# Mutating a minibinder against an Aeromicrobium phosphatase

The target is a dual specificity protein phosphatase family protein from Aeromicrobium sp.

Target sequence: MSEPDYVTAPSTLAAHPHDGGVRLGTCRSPAHSCDAVVSLCRVGTDDYADIAAGDHIEVRLVDSPHPADNPHLGFVLADAAAVIKELRDEGKTVFVHCVAAQQRTPSVALAYSRLLGVPADTAKADLRLALPDLRGHGPLWSAAAEVRSAS

Starting binder sequence: SGEVRRAFEAQAEVVAEVVERRVEGEDREEALRLVEEVVNTPGVFAKRRYNKLRELVEKGGYSEEARRSLDRFEELMYEALEDYLEEEARERAQ

Predicted complex (target, then binder):
Amino acid sequence: MSEPDYVTAPSTLAAHPHDGGVRLGTCRSPAHSCDAVVSLCRVGTDDYADIAAGDHIEVRLVDSPHPADNPHLGFVLADAAAVIKELRDEGKTVFVHCVAAQQRTPSVALAYSRLLGVPADTAKADLRLALPDLRGHGPLWSAAAEVRSAS
Amino acid sequence: SGEVRRAFEAQAEVVAEVVERRVEGEDREEALRLVEEVVNTPGVFAKRRYNKLRELVEKGGYSEEARRSLDRFEELMYEALEDYLEEEARERAQ
């Protein structure tokens, strides 16, 4: 078998390398036991129903190589990172997920690293180690690297 | 800029009236504060406040009027944000 295997939504669950109170995964990750959830893809009405309404945040991102498919991408990524920080500042653990953790979850994780002040090259390298399915290219990844640190 | 913002603020008043009728006790004061915060908070932070507000209103049971009023409030929240971001993008492109 010489063709690469396509990964259907894996069950990856990893700690964020720059804040262990943030967990990173997919729509198939096992029970995360986090206090809050940031969903970067569509979820069912009953998904995460036991999470308080203010602690389940939906940030719709499109996994696309075309920047026009995510208007205002820099704002959206910075905003997602900031809400993760708000939840963490409230003492809550946060689960961040998309479908496959290849583009959207890693890019939001990178945006969060950048918000915390981690230099872009360090954050990218650390995330590649933490997320085995990461596809570190394209407009989401590039835009996430440019998020400014919080003062 | 001005027309979308005014419609959003007018809808906030509509939602506040729904809160007065349907939400009781300490939840009412919290819900009224959340209406103001949705109007004055950008982006995902506004959505977070909106979600809390919707939960408090729905705690009092089903009302089609309340649901439509909240749905329109959410629509205007996103329209106001889009106007703001488009205006900001135009200024940067000069």
């Amino acid at each position: 078998m010489s063709e690469p295997d396509y990964v259907t939504a894996p069950s990856t669950l990893a700690a964020h390398p720059h804040d262990g109170g943030v967990r990173l995964g997919t729509c198939r990750s096992p029970a995360h036991s986090c206090d809050a959830v940031v969903s970067l893809c569509r979820v069912g009405t009953d998904d995460y129903a036991d999470i308080a309404a203010g602690d389940h945040i939906e940030v719709r991102l499109v996994d696309s190589p075309h920047p026009a498919d995510n208007p205002h991408l820099g704002f959206v990524l910075a905003d997602a990172a900031a809400v993760i920080k708000e939840l963490r500042d409230e003492g809550k653990t946060v689960f961040v997920h998309c479908v496959a953790a290849q583009q959207r979850t890693p890019s939001v994780a990178l945006a969060y690293s950048r918000l915390l002040g981690v230099p872009a090259d360090t954050a990218k390298a650390d995330l590649r180690l933490a997320l085995p399915d990461l596809r570190g290219h394209g407009p989401l990844w590039s835009a996430a690297a440019e998020v400014r640190s919080a003062s | 800029s001005g027309e979308v913002r005014r419609a959003f603020e007018a809808q906030a008043e509509v939602v506040a009236e729904v809160v007065e009728r349907r939400v009781e006790g300490e939840d009412r004061e919290e819900a009224l504060r959340l209406v103001e915060e949705v109007v004055n908070t950008p982006g995902v932070f506004a959505k977070r406040r909106y979600n809390k507000l919707r939960e408090l209103v729905e705690k009092g049971g089903y009302s089609e009027e309340a649901r439509r009023s909240l749905d329109r409030f959410e629509e205007l929240m996103y329209e106001a944000l889009e106007d703001y971001l488009e205006e900001e993008a135009r200024e940067r492109a000069q």

All structures and binding outcomes here are computational predictions, and none comes from an assay.

## 1. Val44 to Thr and Glu88 to Arg

When Val44 to Thr and Glu88 to Arg are introduced into the starting binder, predicted binding improves, making this the running best. On binder helix 3, Val44 sits against the target's Val59, Asp79 and Val83, with a backbone hydrogen bond to Asp79. Threonine keeps that bond, trades Val59 for the target's Ile57, and adds a hydroxyl that also bonds to Asp79. On helix 4, position 88 goes from no lasting contact to grazing target Phe75. The hydroxyl is a plausible contributor, but neither mutation is tested alone.

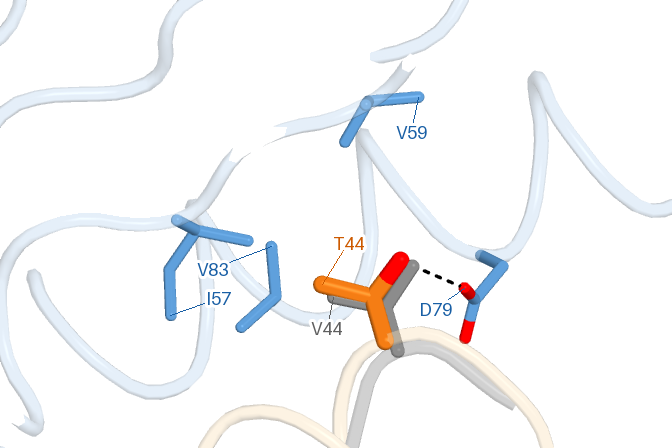
Val44 to Thr, with the old side chain gray, the new one orange, and target Ile57, Val59, Asp79 and Val83 blue. These views use one predicted model apiece and draw its polar contacts as dashes; the description keeps to bonds found in a majority of the models.

## 2. Glu82 to Arg and Glu86 to Lys

For the mutant with Glu82 to Arg and Glu86 to Lys, predicted affinity declines sharply, and both mutations are dropped. In binder helix 4, Glu82 hydrogen bonds to target His72, while Glu86 only brushes it. The mutant cannot be placed reliably on the target. Losing a hydrogen bond acceptor and adding positive charge near the histidine could both matter.

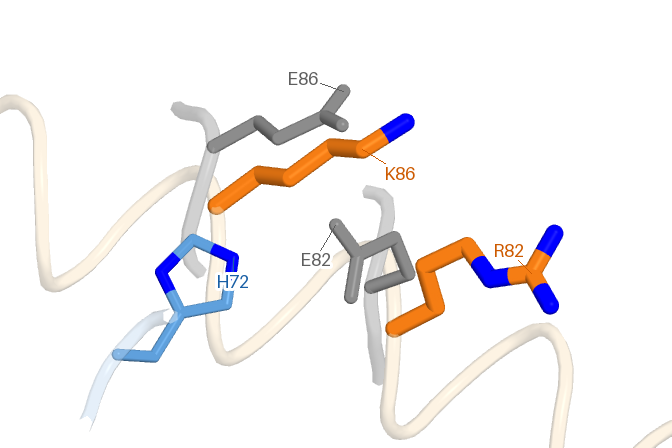
Glu82 to Arg and Glu86 to Lys, shown with target His72.

## 3. Thr44 to Leu

If Thr44 to Leu is tested, it is expected to come out behind the running best, so threonine stays. Leucine rests against the target's Val59, Asp79 and Ala80, giving up Ile57, Val83 and all of threonine's hydrogen bonding to Asp79. Even the backbone bond goes, which suggests that the bulkier hydrophobic group shifts the main chain off a useful anchor.

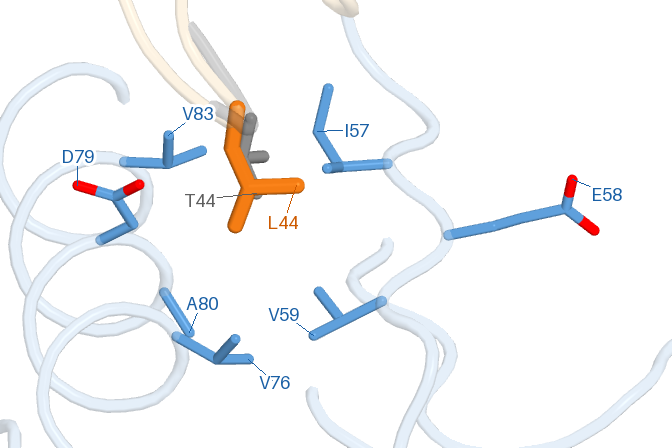
Thr44 to Leu among target residues including Ile57, Val59, Asp79, Ala80 and Val83.

## 4. Phe45 to Trp and Glu55 to Gln

Under Phe45 to Trp and Glu55 to Gln, modelled binding is far worse, and neither is kept. Beforehand, these helix 3 residues both touch the target: Phe45 at Ala82, Val83 and Glu86, and Glu55 at Ala53. Afterwards there is no trustworthy complex to inspect. Tryptophan may be too large for this helical surface, but the charge removed at binder position 55 could share the blame.

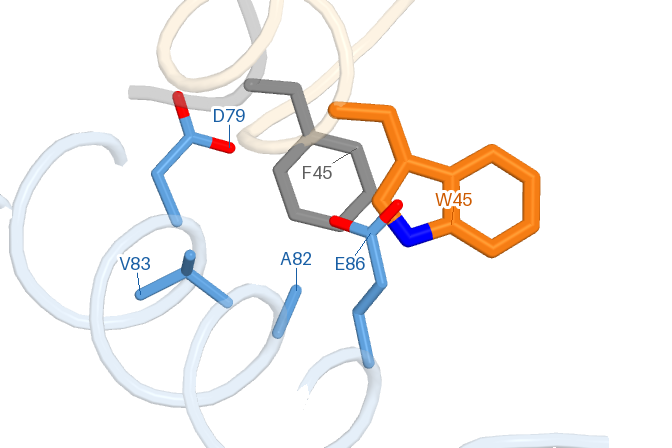
Phe45 to Trp, shown with target Asp79, Ala82, Val83 and Glu86.

## 5. Phe45 to Leu and Ala89 to Glu

In silico, Phe45 to Leu with Ala89 to Glu should raise affinity, and both join the running best. Leucine covers the same target residues as the ring: Ala82, Val83 and Glu86. On helix 4, where alanine has no stable partner, Glu89 reaches target His72 and hydrogen bonds to it. Meanwhile, binder Thr44 loses target Val83, and binder Asn51 loses a hydrogen bond to the target's Ala53 backbone. The gain could reflect leucine's fit, the histidine contact, or both.

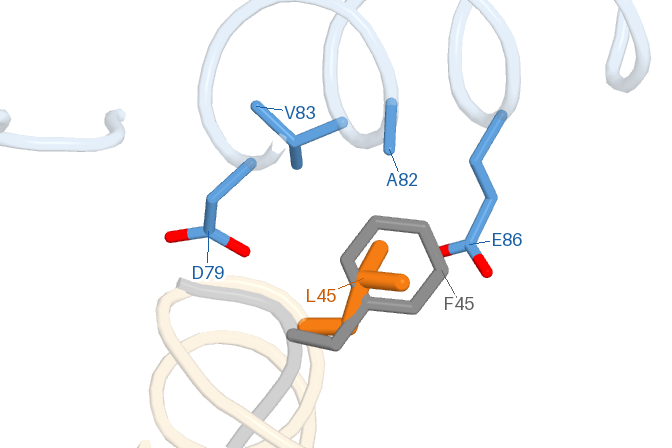
Phe45 to Leu beside target Asp79, Ala82, Val83 and Glu86.

## 6. Lys47 to Glu

When Lys47 to Glu is introduced into the running best, predicted binding declines, so lysine remains. Neither side chain engages the target consistently from this helix 3 position. Nearby contacts reshuffle: binder Thr44 gains target Val83 but loses packing against Ile57 and Asp79, and binder Arg48 loses packing against target Gly54. New contacts from binder Lys52 and Tyr84 to target Glu90 and Phe75, respectively, apparently fail to compensate. Extra negative charge may be unwelcome near this acidic surface.

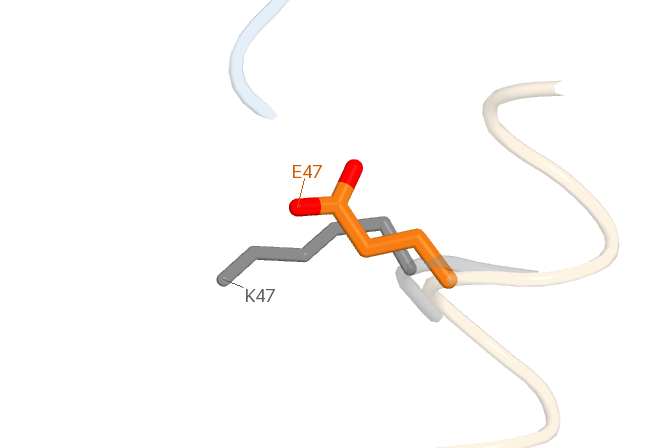
Lys47 to Glu, with no target residue near enough to draw.

## 7. Asn51 to Val

For the Asn51 to Val mutant, computed affinity holds roughly steady, and the running best keeps asparagine. From helix 3, Asn51 skims the target's Ala53, Gly54 and His56, whereas valine settles against Ala53. Elsewhere, binder Lys52 gains a salt bridge to target Glu90, while binder Glu82 loses its bond to target His72. Such gains and losses may cancel.

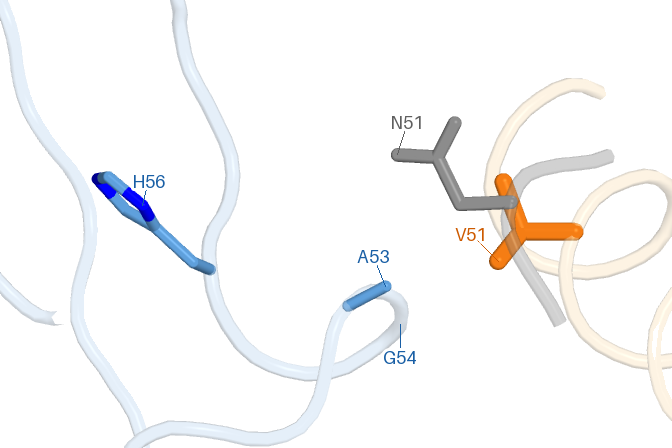
Asn51 to Val near target Ala53, Gly54 and His56.

## 8. Lys52 to Val and Leu81 to Tyr

If Lys52 to Val and Leu81 to Tyr are tested together, they are predicted to trail the running best, so neither carries forward. On helix 3, the shorter valine keeps little of lysine's contact with target Gly54. On helix 4, tyrosine leaves leucine's partner, target Phe75, and hydrogen bonds to target Asp79. Binder Thr44 loses its own bonds to that aspartate, so tyrosine may be competing for it, although the effect of Val52 cannot be separated out.

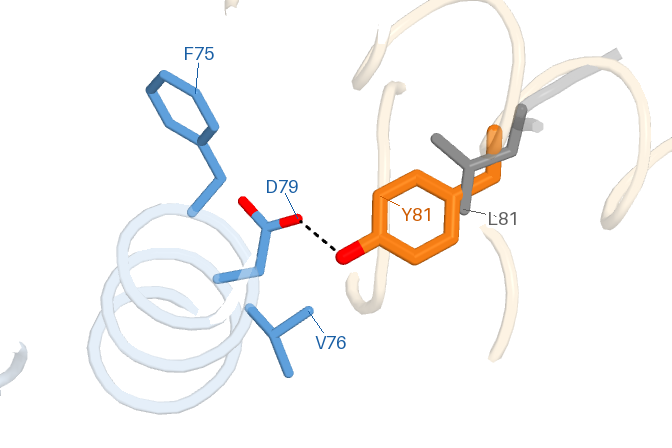
Leu81 to Tyr with target Phe75, Val76 and Asp79.

## 9. Pro42 to Arg

In silico, Pro42 to Arg should raise affinity, and it enters the running best. In the loop before binder helix 3, proline lies against target Phe75. Arginine makes only glancing contact with target Phe75 and Asp79, while binder Thr44 regains target Val83. The direct contacts do not explain the gain well. A freer loop or general attraction to the acidic surface might.

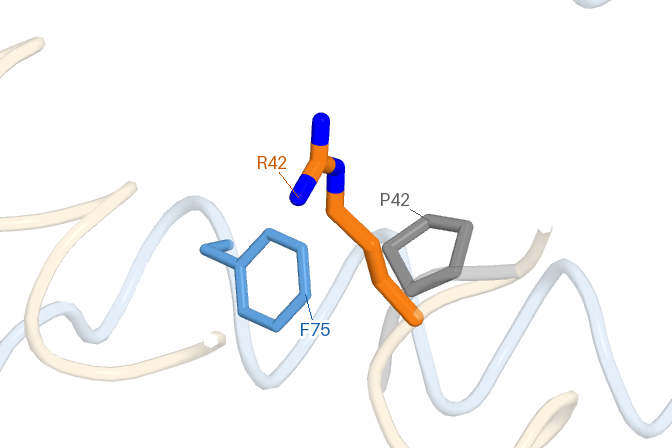
Pro42 to Arg next to target Phe75.

## 10. Glu55 to Gln

Under Glu55 to Gln alone, predicted binding is worse, so glutamate stays. Glu55 leans on target Ala53, but the similarly sized, neutral glutamine holds no lasting contact. Alanine has no charge, so the preference for a carboxylate is not obvious. This mutation may account for part of the decline in mutant 4.

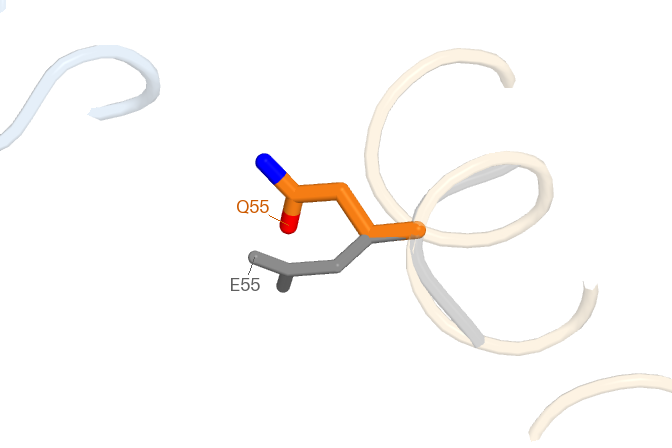
Glu55 to Gln, with the old binder overlaid on the new pose and no target residue close enough to draw.

## 11. Leu45 to Met

When Leu45 to Met is introduced, modelled binding is about the same, and leucine is retained. Methionine keeps the target's Val83 and Glu86 but misses Ala82, while binder Asn51 picks up target Ala53. A flexible, nonpolar side chain of similar size seems able to do much the same job.

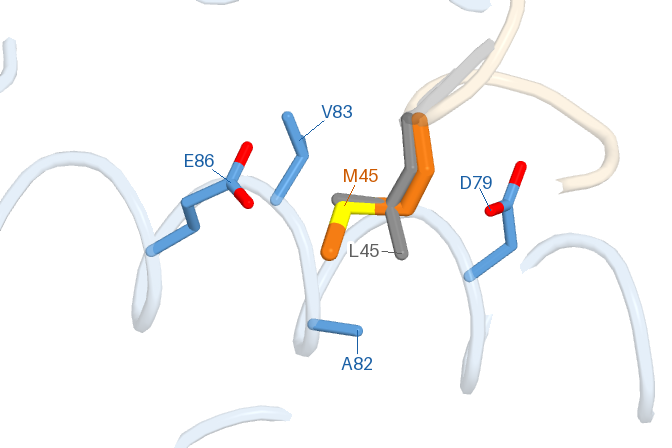
Leu45 to Met alongside target Asp79, Ala82, Val83 and Glu86.

## 12. Arg42 to His and Gly43 to Arg

For the mutant with Arg42 to His and Gly43 to Arg, predicted affinity falls steeply, and both are discarded. The old loop residues each graze target Phe75 and Asp79. His42 grazes only Asp79, while Arg43 lies against Phe75. Binder Thr44 loses target Ile57 and its bond to the Asp79 backbone, and binder Arg48 loses packing against target Gly54. Glycine may permit a turn that seats helix 3, but the histidine could also be responsible.

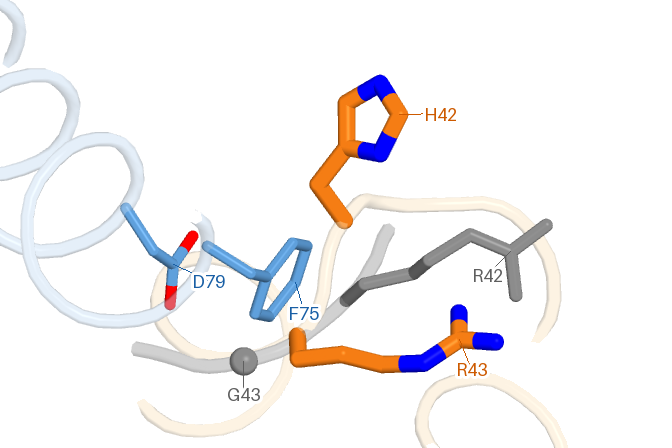
Arg42 to His and Gly43 to Arg with target Phe75 and Asp79.

## 13. Arg49 to Glu

If Arg49 to Glu is tested, it is expected to land far behind the running best, so arginine stays. From binder helix 3, Arg49 forms a salt bridge with target Glu86. The mutant yields no dependable binding geometry, probably because the charge reversal turns that attraction into repulsion.

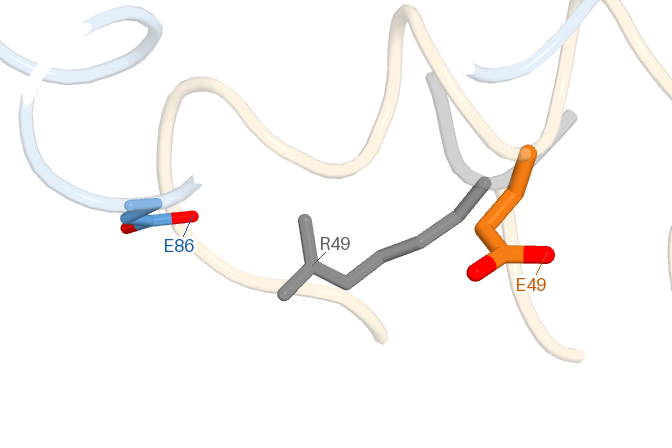
Arg49 to Glu, shown with target Glu86.

## 14. Leu45 to Ile and Glu89 to Asp

Under Leu45 to Ile and Glu89 to Asp, computed binding is essentially unaffected, and the running best stands. Like methionine, isoleucine keeps target Val83 and Glu86 without Ala82. Binder Glu89, which by now simply rests against target His72, gives way to an aspartate that hydrogen bonds to it. Both conservative mutations appear to preserve the relevant chemistry.

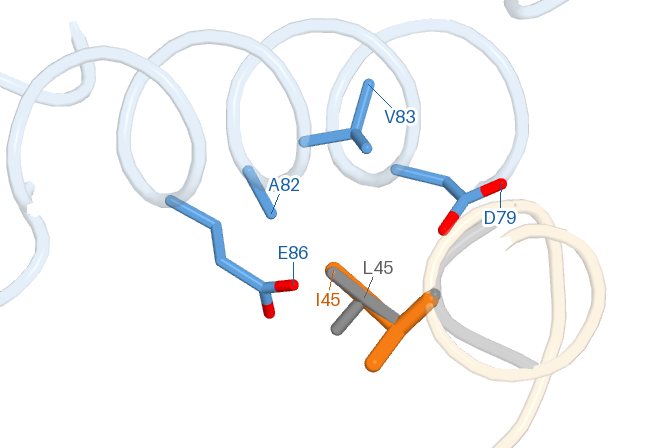
Leu45 to Ile beside target Asp79, Ala82, Val83 and Glu86.

## 15. Glu55 to Lys

In silico, Glu55 to Lys should lower affinity, and it is not adopted. Lysine, like glutamine, loses the contact with target Ala53, which may be their shared weakness. Binder Lys52 gains a salt bridge to target Glu90, but binder Glu82 loses its bond to target His72. Adding positive charge evidently does not help everywhere on helix 3.

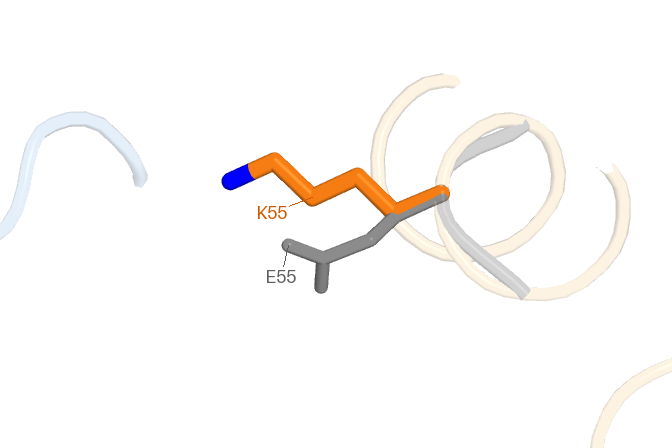
Glu55 to Lys, with the old binder superimposed on the new pose and no target residue within drawing range.

## 16. Thr44 to Lys and Glu89 to Asp

When Thr44 to Lys and Glu89 to Asp are introduced, predicted binding holds about steady, and neither is kept. Lysine gives up threonine's hydroxyl and its packing against target Ile57 and Val83, but bonds to the target's Glu58 backbone. Unlike leucine, it preserves the backbone hydrogen bond to target Asp79, and binder Leu45 adds its own. That may offset packing lost by binder Arg48 and Glu55, as well as Asp89's fainter contact with target His72.

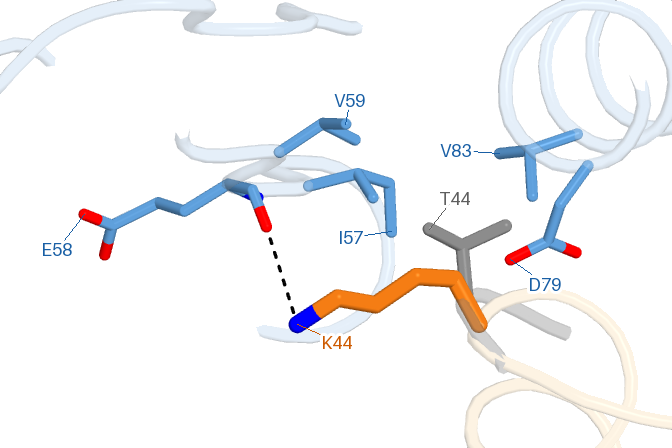
Thr44 to Lys among target Ile57, Glu58, Val59, Asp79 and Val83.

## The resulting design and what the target wants

The overall best is mutant 9, which carries Pro42 to Arg, Val44 to Thr, Phe45 to Leu, Glu88 to Arg and Ala89 to Glu. It is predicted to bind far better than the starting binder, with a confidently modelled interface.

Final binder sequence: SGEVRRAFEAQAEVVAEVVERRVEGEDREEALRLVEEVVNTRGTLAKRRYNKLRELVEKGGYSEEARRSLDRFEELMYEALEDYLEERERERAQ

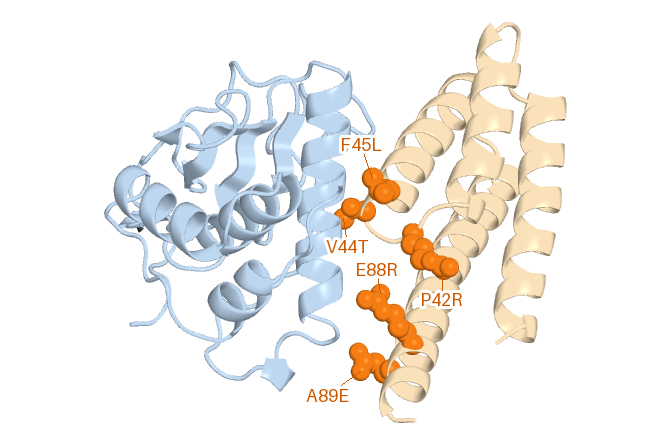
The whole final complex, with the target pale blue, the binder pale orange, and side chains that differ from the start as orange spheres.

The predictions favor a helix 3 that presents positive side chains to the target's acidic patch. Binder Arg49 pairs with target Glu86, and binder Arg48, never mutated here, bridges to target Asp55, Glu86 and Glu90. Binder position 44 should keep its hydrogen bonding to target Asp79, as threonine does. Position 45 suits a medium nonpolar residue such as leucine or methionine, and position 55 prefers glutamate to glutamine or lysine. In the preceding loop, the favored pair is Arg42 and Gly43.

On helix 4, the models favor keeping Leu81 and the untested Leu85 against target Phe75, with acidic residues at binder positions 82 and 89 near target His72.

The predictions argue against glutamate at binder positions 47 or 49 and leucine at 44. Tryptophan at 45, histidine at 42, arginine at 43, valine at 52, tyrosine at 81 and positive charges at 82 and 86 also look risky, though each appears only alongside another mutation.